# Tuning an antibody against a WxL domain-containing protein

Our target was a WxL domain-containing protein from Weissella kandleri. The site was a patch of strands and loops, with acidic and basic side chains close together beside a leucine.

The target sequence: MYCLISSCLFVFLGYFLQSVEAQVVSTPIQIQITPTTILLEDITTPDFATQYSQNPQHLQSKRPLRVRLKVNRALNQQRWQLQYQLSAFKSQTNGKTIQPKYQIGPGQFEALSGDIGNTQPSTMTGTLQNEVPMLQLTNLSVGEYEYNIPAHQIQMNLPAAVQAGDYTATQTVSLISSPNVP

The starting antibody Fv: VH: EVQLVESGGGVVQPGRSLRLSCAASGFTIDDYSMHWVRQAPGKGPEWVAVILYGDDETHSADSVKGRFTISRDNSFNTLYLQMNSLGPEDTAVYYCARNISGKGKGIIFRPFDFWGQGTLVTVSS VL: QSVLTQPPSVSGAPGQRVTISCTGSSSNSGARYNVHWYQQLPGRAPKLLIFDNNKRPSGVPDRFSGSKSGTSASLAITGLQTEDEAYYYCQSRSDSRDGLVFGGGTKVTVL

Here is the predicted structure of the unmutated complex.
């Protein structure tokens, strides 16, 4: 099972002297544990920025979520699944924690080398505190692949009246396998 | 019925700017990643820039990075290339091209299934 | 060096087979990523001929075929015809950045 972690940070200053901005930067480290069959090589980090509001807000990410995969042995009948998990956002300076609700995906899968095989992207919804399905994979050839969730498909519902500050969360992408089910 | 028509080419002096347009018909430009590709006389094509399906994320070749900006206007179904600080090395026919994959099939760097006929840009003193 | 290298020309008589190679630059493989091929007739824009190494779009005759073996991609034209006289370009992703690269082109001459 592979885990890939990345982070980002945005701060808006000076646009509104009386405005309060929430910034999101996440994912502090990349941990790579190589299976014999599939390797998670890289992941990009979504980010969000907005001005303070007493009302709830609907936000889109400024950047896409991209996951790079390398398949070292052809996948056969066995199903593989990428799973996604996102921690709560926490500010190191004000100590506040927020738990937004998301709608993320579905993304787009590309064979950079090899044949695309069979893939089933998922739409991920809710707080994402527990791992959820991101992408199912079967019958991929040896090769390199990229799963891209465009920025406009990465949406967050931010609660009302979030205190201004820079908030971070950790995203985790995991790769699991399961035997075929007769 | 898919058509791509480039315009805005011409002769300019070094250091000047030029803006190319590509009018699309027969499809919705926002449903596809769209590219600019140039071809100097007697040479092979050179990829210039892309604007991605689903957002306004762009990428460009190192040879034009910082000087050229790709954009689109979905209300006019038109792709643009803003070219600044032009030099003789930018002399070429400029094509717009559509990524073979569209909405819902979203593959970022796929081949081009439709090209315009091109517009010539000549940079000379 | 994100360059795809093609021979500058190949020739064949009508009915013969010609092949065109496409080799990547200084990375650890020639054509590391999937390779696409375009045909360009004189004075015309390129037309997609082969994509994803070996797939033909609708309307491309089956005498055109593509392959990729390890570090090299190849376009083959069998049953060569006079209308096949054109320039042929390979295309792939750039090795070291998000971008695309074309080969320098191969002129096919029908004798």

Residues were numbered sequentially along each chain. All structures were predicted, and every verdict on binding was computed from their interfaces rather than measured.

At the start, heavy-chain E57 formed a salt bridge with target R66. Light-chain R32, K55 and R93 paired with target E144, D115 and E146, respectively, while light-chain Y33, N34 and R93 surrounded target L112. Each variant was built on and compared with the best design so far, the template.

## Light-chain R97Y

When light-chain R97Y was introduced into the template, predicted binding was greatly weakened. This CDR-L3 arginine had no steady target contact, and the tyrosine variant could not be placed reliably, so the contacts offered no explanation.

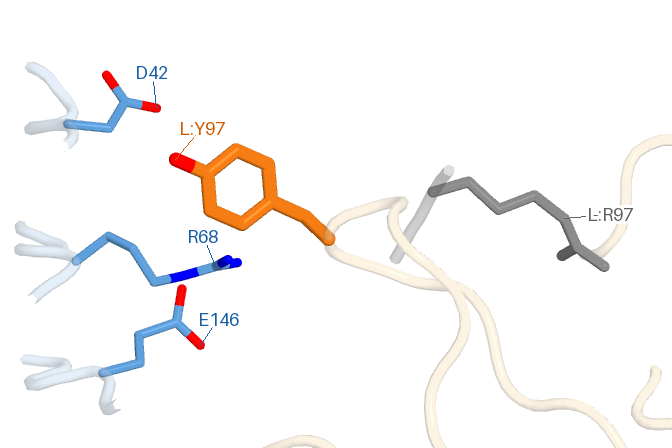
Light-chain R97Y laid onto the earlier pose, with the old side chain gray, the new one orange, and target D42, R68 and E146 blue. Each close-up shows one of several predicted models, with close polar atoms joined by dashes; some don't hold up in repeat predictions, and the text doesn't count them.

## Light-chain R32G

Light-chain R32G probably made a worse binder, by prediction. In CDR-L1, the arginine had paired with target E144 while sitting near the like charge of target R68. Glycine left the pose uncertain, suggesting that the salt bridge outweighed the repulsion.

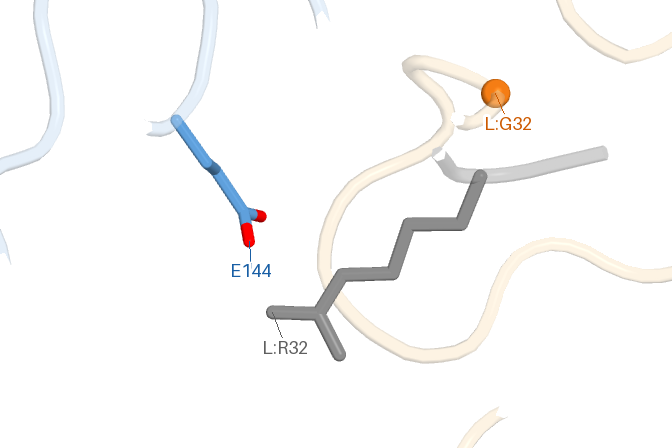
Light-chain R32G beside target E144.

## Heavy-chain I107F and light-chain R97Y

The predicted outcome of heavy-chain I107F with light-chain R97Y was a large loss of binding. The CDR-H3 isoleucine had rested against target E110, but no dependable pose emerged for this variant. Since R97Y alone had done similar damage, we learned little about the phenylalanine.

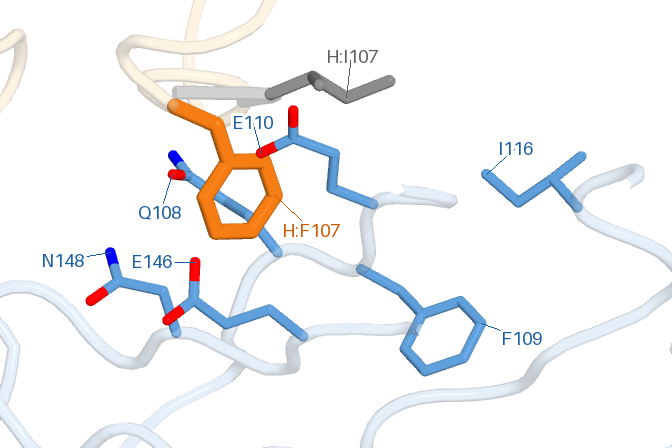
Heavy-chain I107F laid onto the earlier pose, near target Q108 and E110.

## Heavy-chain I108R and light-chain R93L

The bottom line on heavy-chain I108R with light-chain R93L was improved predicted binding, and this variant became the template. Heavy-chain I108 had only grazed the target. Arginine there lay against target R66 and formed a salt bridge with E146, despite the nearby positive charges of R66 and R68.

Meanwhile, light-chain L93 kept the packing against target L112, shedding both the old bridge to E146 and the charge beside R68. Light-chain R97 also gained a bridge to target E144. In effect, E146 changed partners, though neither mutation could be credited alone.

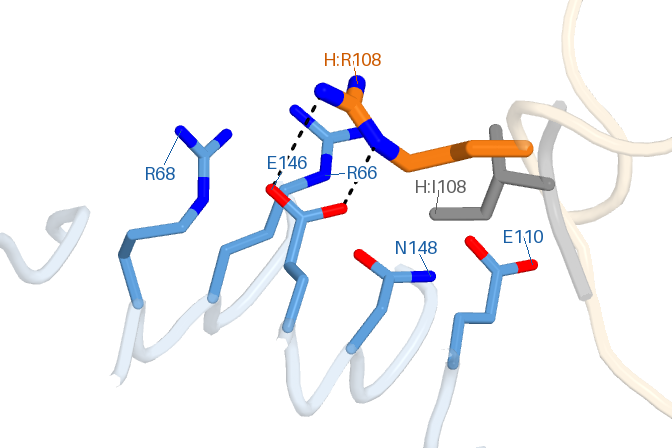
Heavy-chain I108R among target R66, R68, E110 and E146.

## Light-chain R97Y

When light-chain R97Y went into this template, predicted binding was essentially unchanged, and the mutation was not kept. Tyrosine still lay against target R68, losing both the repulsion there and the bridge to target E144. Those effects may have cancelled, while light-chain R32 now sat near R68.

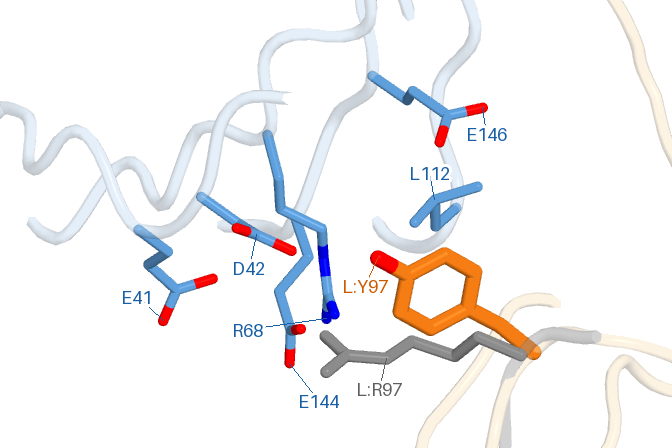
Light-chain R97Y near target R68, L112 and E144.

## Heavy-chain I107F

Heavy-chain I107F was probably a better binder in the models, and it was carried forward. In this template isoleucine rested on target Q108, whereas phenylalanine covered both Q108 and E110. Polar side chains have nonpolar stems, and the broad ring plausibly made use of them.

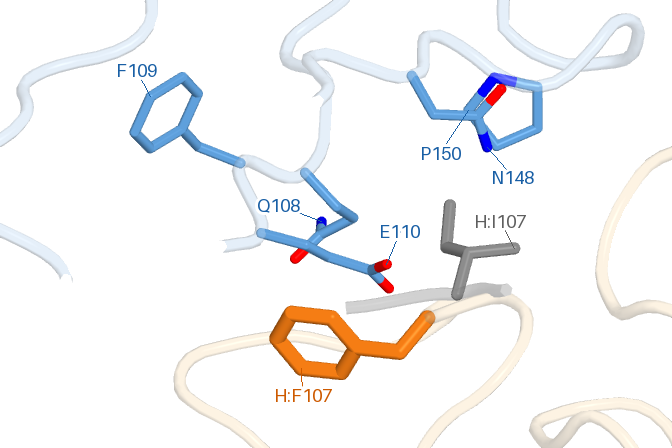
Heavy-chain I107F beside target Q108 and E110.

## Light-chain L93R

The outcome of light-chain L93R was a large loss of computed binding. Leucine had contacted target L112, and restoring arginine left no trustworthy pose. With heavy-chain R108 now serving target E146, another positive charge near target R68 may have been too much.

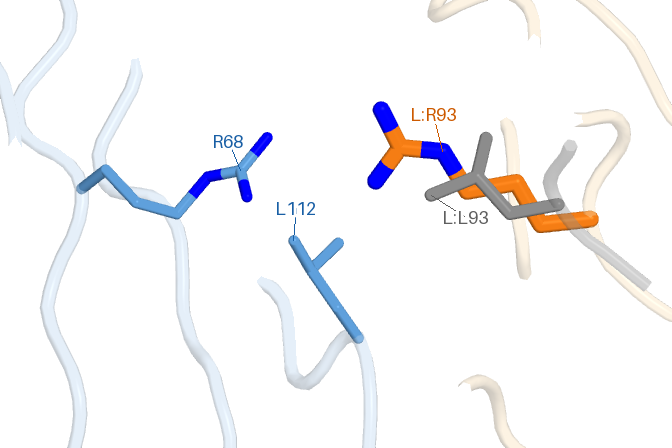
Light-chain L93R with target R68 and L112.

## Heavy-chain G106N

The verdict on heavy-chain G106N was poorer predicted binding. Both residues merely brushed target Q108, so contacts did not explain the loss. Perhaps CDR-H3 needed a backbone shape that glycine adopts more easily.

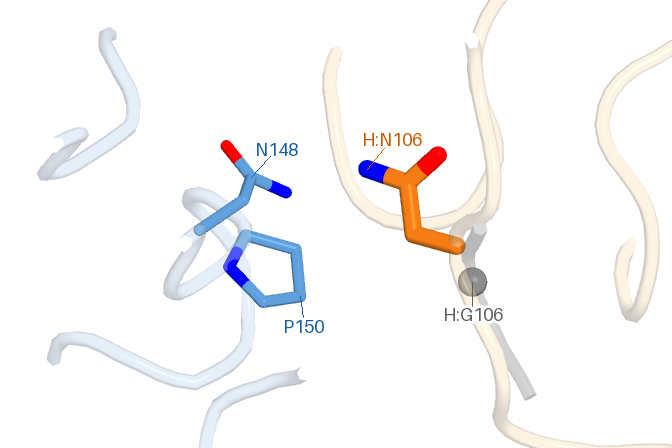
Heavy-chain G106N near target N148 and P150.

## Heavy-chain R108S

When heavy-chain R108S was introduced, modelled binding weakened. Arginine had bridged to target E146, leaned on R66 and N148, and made a backbone hydrogen bond to E110. Serine scarcely reached E110, and light-chain N34 lost its hydrogen bond to target A111. Length and charge both seemed useful here.

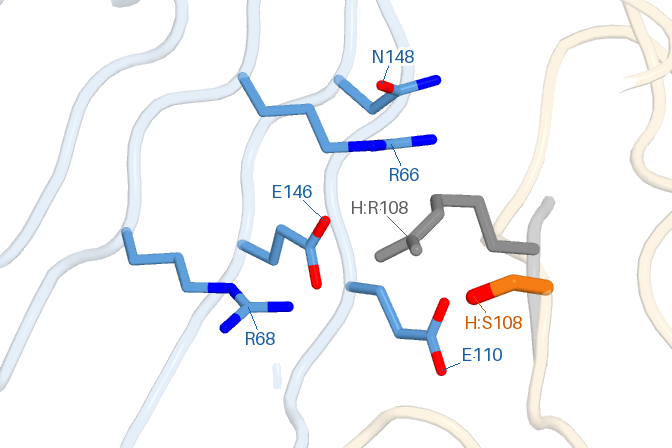
Heavy-chain R108S among target R66, E110, E146 and N148.

## Light-chain N34S

Light-chain N34S probably gave a far worse binder, according to the predictions. This CDR-L1 asparagine had hydrogen-bonded to the backbone of target A111 and G114 and nestled against L112 and S113. Serine kept only the backbone-to-backbone bond with L112, and light-chain L93 lost its packing too. Serine was presumably too short to replace the amide.

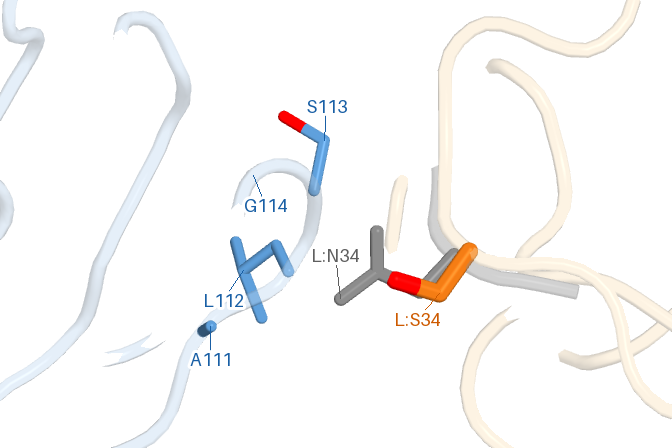
Light-chain N34S alongside target A111, L112, S113 and G114.

## Light-chain R32L and R97Y

The result of light-chain R32L with R97Y was a loss of predicted binding. Both arginines had paired with target E144, whereas leucine only skimmed target S113 and tyrosine rested on target R68. Light-chain K55 also lost its bridge to target D115, and heavy-chain R108 its contact with target N148. Removing both partners of E144 was a plausible cause.

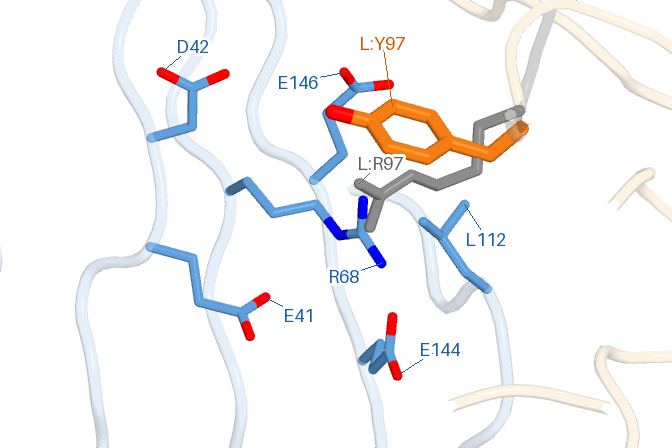
Light-chain R97Y near target R68, L112 and E144.

## Heavy-chain F107I and R108L

The bottom line on heavy-chain F107I with R108L was poorer computed binding. Isoleucine still touched target Q108 and E110, and added N148, but leucine held none of the arginine's contacts steadily, including the bridge to target E146. Given the earlier single mutations at these positions, both changes may have contributed.

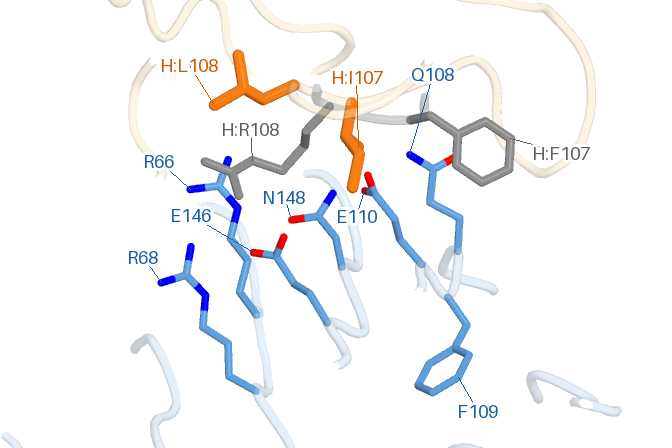
Heavy-chain F107I and R108L with target R66, Q108, E110 and E146.

## Heavy-chain L52W and light-chain R97Y

When heavy-chain L52W and light-chain R97Y entered together, predicted binding improved, and both joined the template. In CDR-H2, tryptophan only grazed target R66, as leucine had. The tyrosine gave up the bridge to target E144, but replaced repulsion from R68 with a hydrogen bond and lay against both R68 and L112.

Heavy-chain D30, Y53 and G106 gained hydrogen bonds to target H152, N148 and Q108, respectively. Heavy-chain Y53 stopped packing against H152, and light-chain N34 lost its bond to target A111. Tyrosine had not helped before, so its value may have depended on its surroundings, but tryptophan was never tried alone and the credit stayed with the pair.

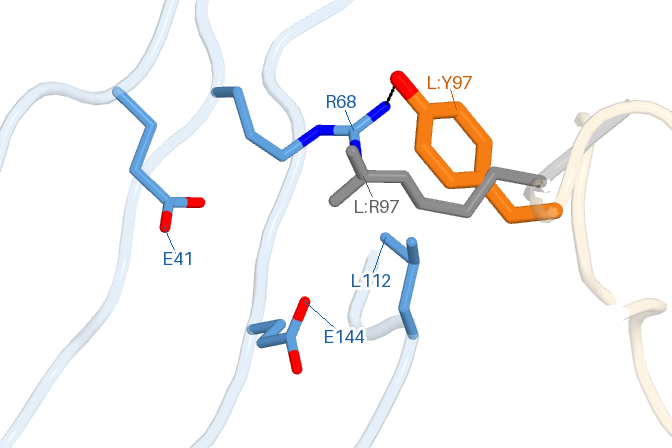
Light-chain R97Y with target E41, R68, L112 and E144.

## Heavy-chain E57Q

Heavy-chain E57Q was probably a much worse binder, as modelled. This CDR-H2 glutamate had formed a salt bridge with target R66, and glutamine yielded no reliable pose. Because the two side chains are similar in size, the negative charge was likely what mattered.

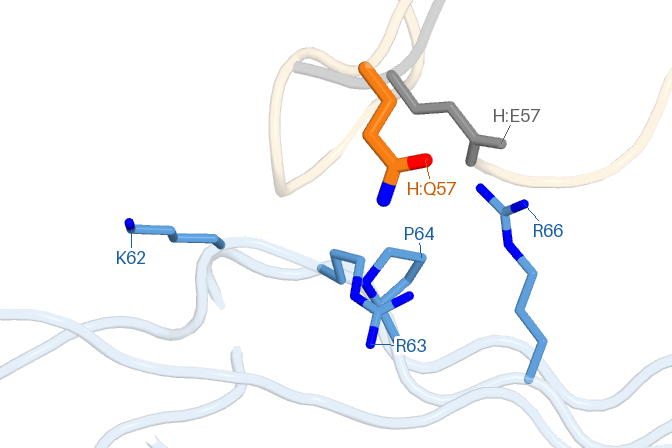
Heavy-chain E57Q laid onto the earlier pose, near target P64 and R66.

## Heavy-chain K103G

The outcome of heavy-chain K103G was no real change in predicted binding, and the template kept its lysine. Neither residue made lasting contact with the target, consistent with this part of CDR-H3 lying outside the interface.

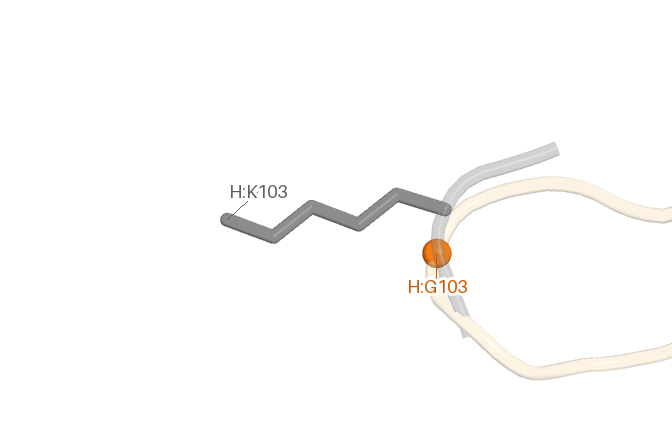
Heavy-chain K103G, with no target residue close enough to draw.

## Heavy-chain E57D and F109L

The verdict on heavy-chain E57D with F109L was far poorer predicted binding. Aspartate kept the charge but lost the bridge to target R66, presumably for lack of reach. In CDR-H3, leucine retained the backbone hydrogen bond to target E110 and contact with L112, but lost the ring's packing against E110 and E146.

The pose shifted, and despite some new contacts, heavy-chain D30 and Y53 lost their hydrogen bonds. Either mutation could have been responsible.

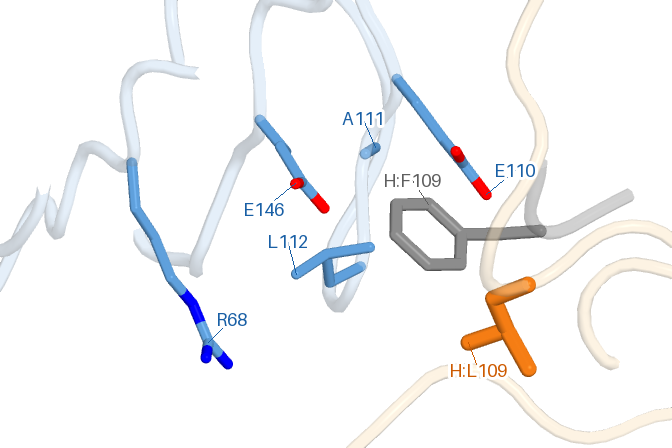
Heavy-chain F109L among target E110, L112 and E146.

## Heavy-chain D55G and light-chain L93R

When heavy-chain D55G and light-chain L93R were introduced, expected binding fell sharply. The CDR-H2 aspartate had bridged to target R66 and touched A151, whereas glycine just brushed H152. The arginine traded packing against target L112 for a like charge near R68.

The pose moved, breaking hydrogen bonds from heavy-chain D30, Y53 and G54. L93R had already been damaging alone, so the cost of D55G remained unclear.

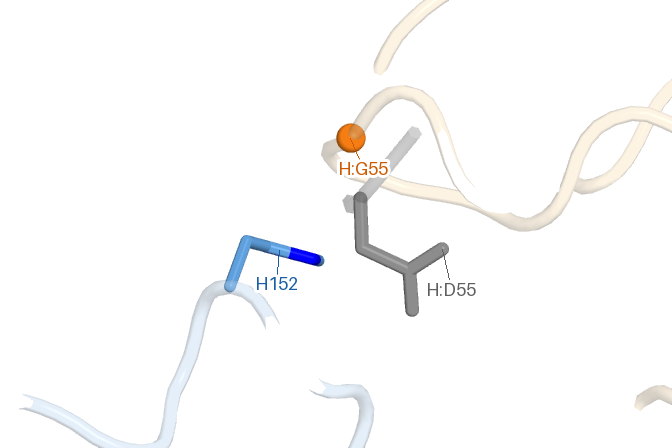
Heavy-chain D55G near target H152, with the old binder laid onto the new pose.

## Heavy-chain L52W, I107F and I108R with light-chain R93L and R97Y

The best design carried these five mutations and was predicted to bind far better than the start, with moderate confidence in its modelled interface.

Its sequence: VH: EVQLVESGGGVVQPGRSLRLSCAASGFTIDDYSMHWVRQAPGKGPEWVAVIWYGDDETHSADSVKGRFTISRDNSFNTLYLQMNSLGPEDTAVYYCARNISGKGKGFRFRPFDFWGQGTLVTVSS VL: QSVLTQPPSVSGAPGQRVTISCTGSSSNSGARYNVHWYQQLPGRAPKLLIFDNNKRPSGVPDRFSGSKSGTSASLAITGLQTEDEAYYYCQSLSDSYDGLVFGGGTKVTVL

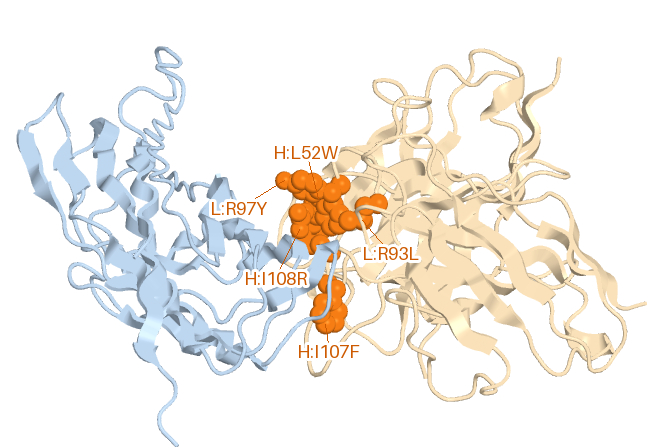
The whole final complex, with the target pale blue, the binder pale orange and the side chains that differ from the start as orange spheres.

So what did this target want? The predictions favored well-placed partners for its charges: heavy-chain E57 and D55 for target R66, heavy-chain R108 for target E146, and light-chain R32 and K55 for target E144 and D115. Single mutations supported E57, R108 and R32 most directly.

They also favored aromatic rings at heavy-chain 107 and probably 109 over target E110, leucine at light-chain 93 against target L112, asparagine at light-chain 34 along the target backbone, and glycine at heavy-chain 106. Light-chain Y97, beside target R68, was favored only together with heavy-chain W52.

The changes to avoid, by these predictions, were neutralizing heavy-chain E57, shortening side chains that reached a salt bridge or hydrogen bond, and returning a positive charge to light-chain 93 once heavy-chain R108 was in place.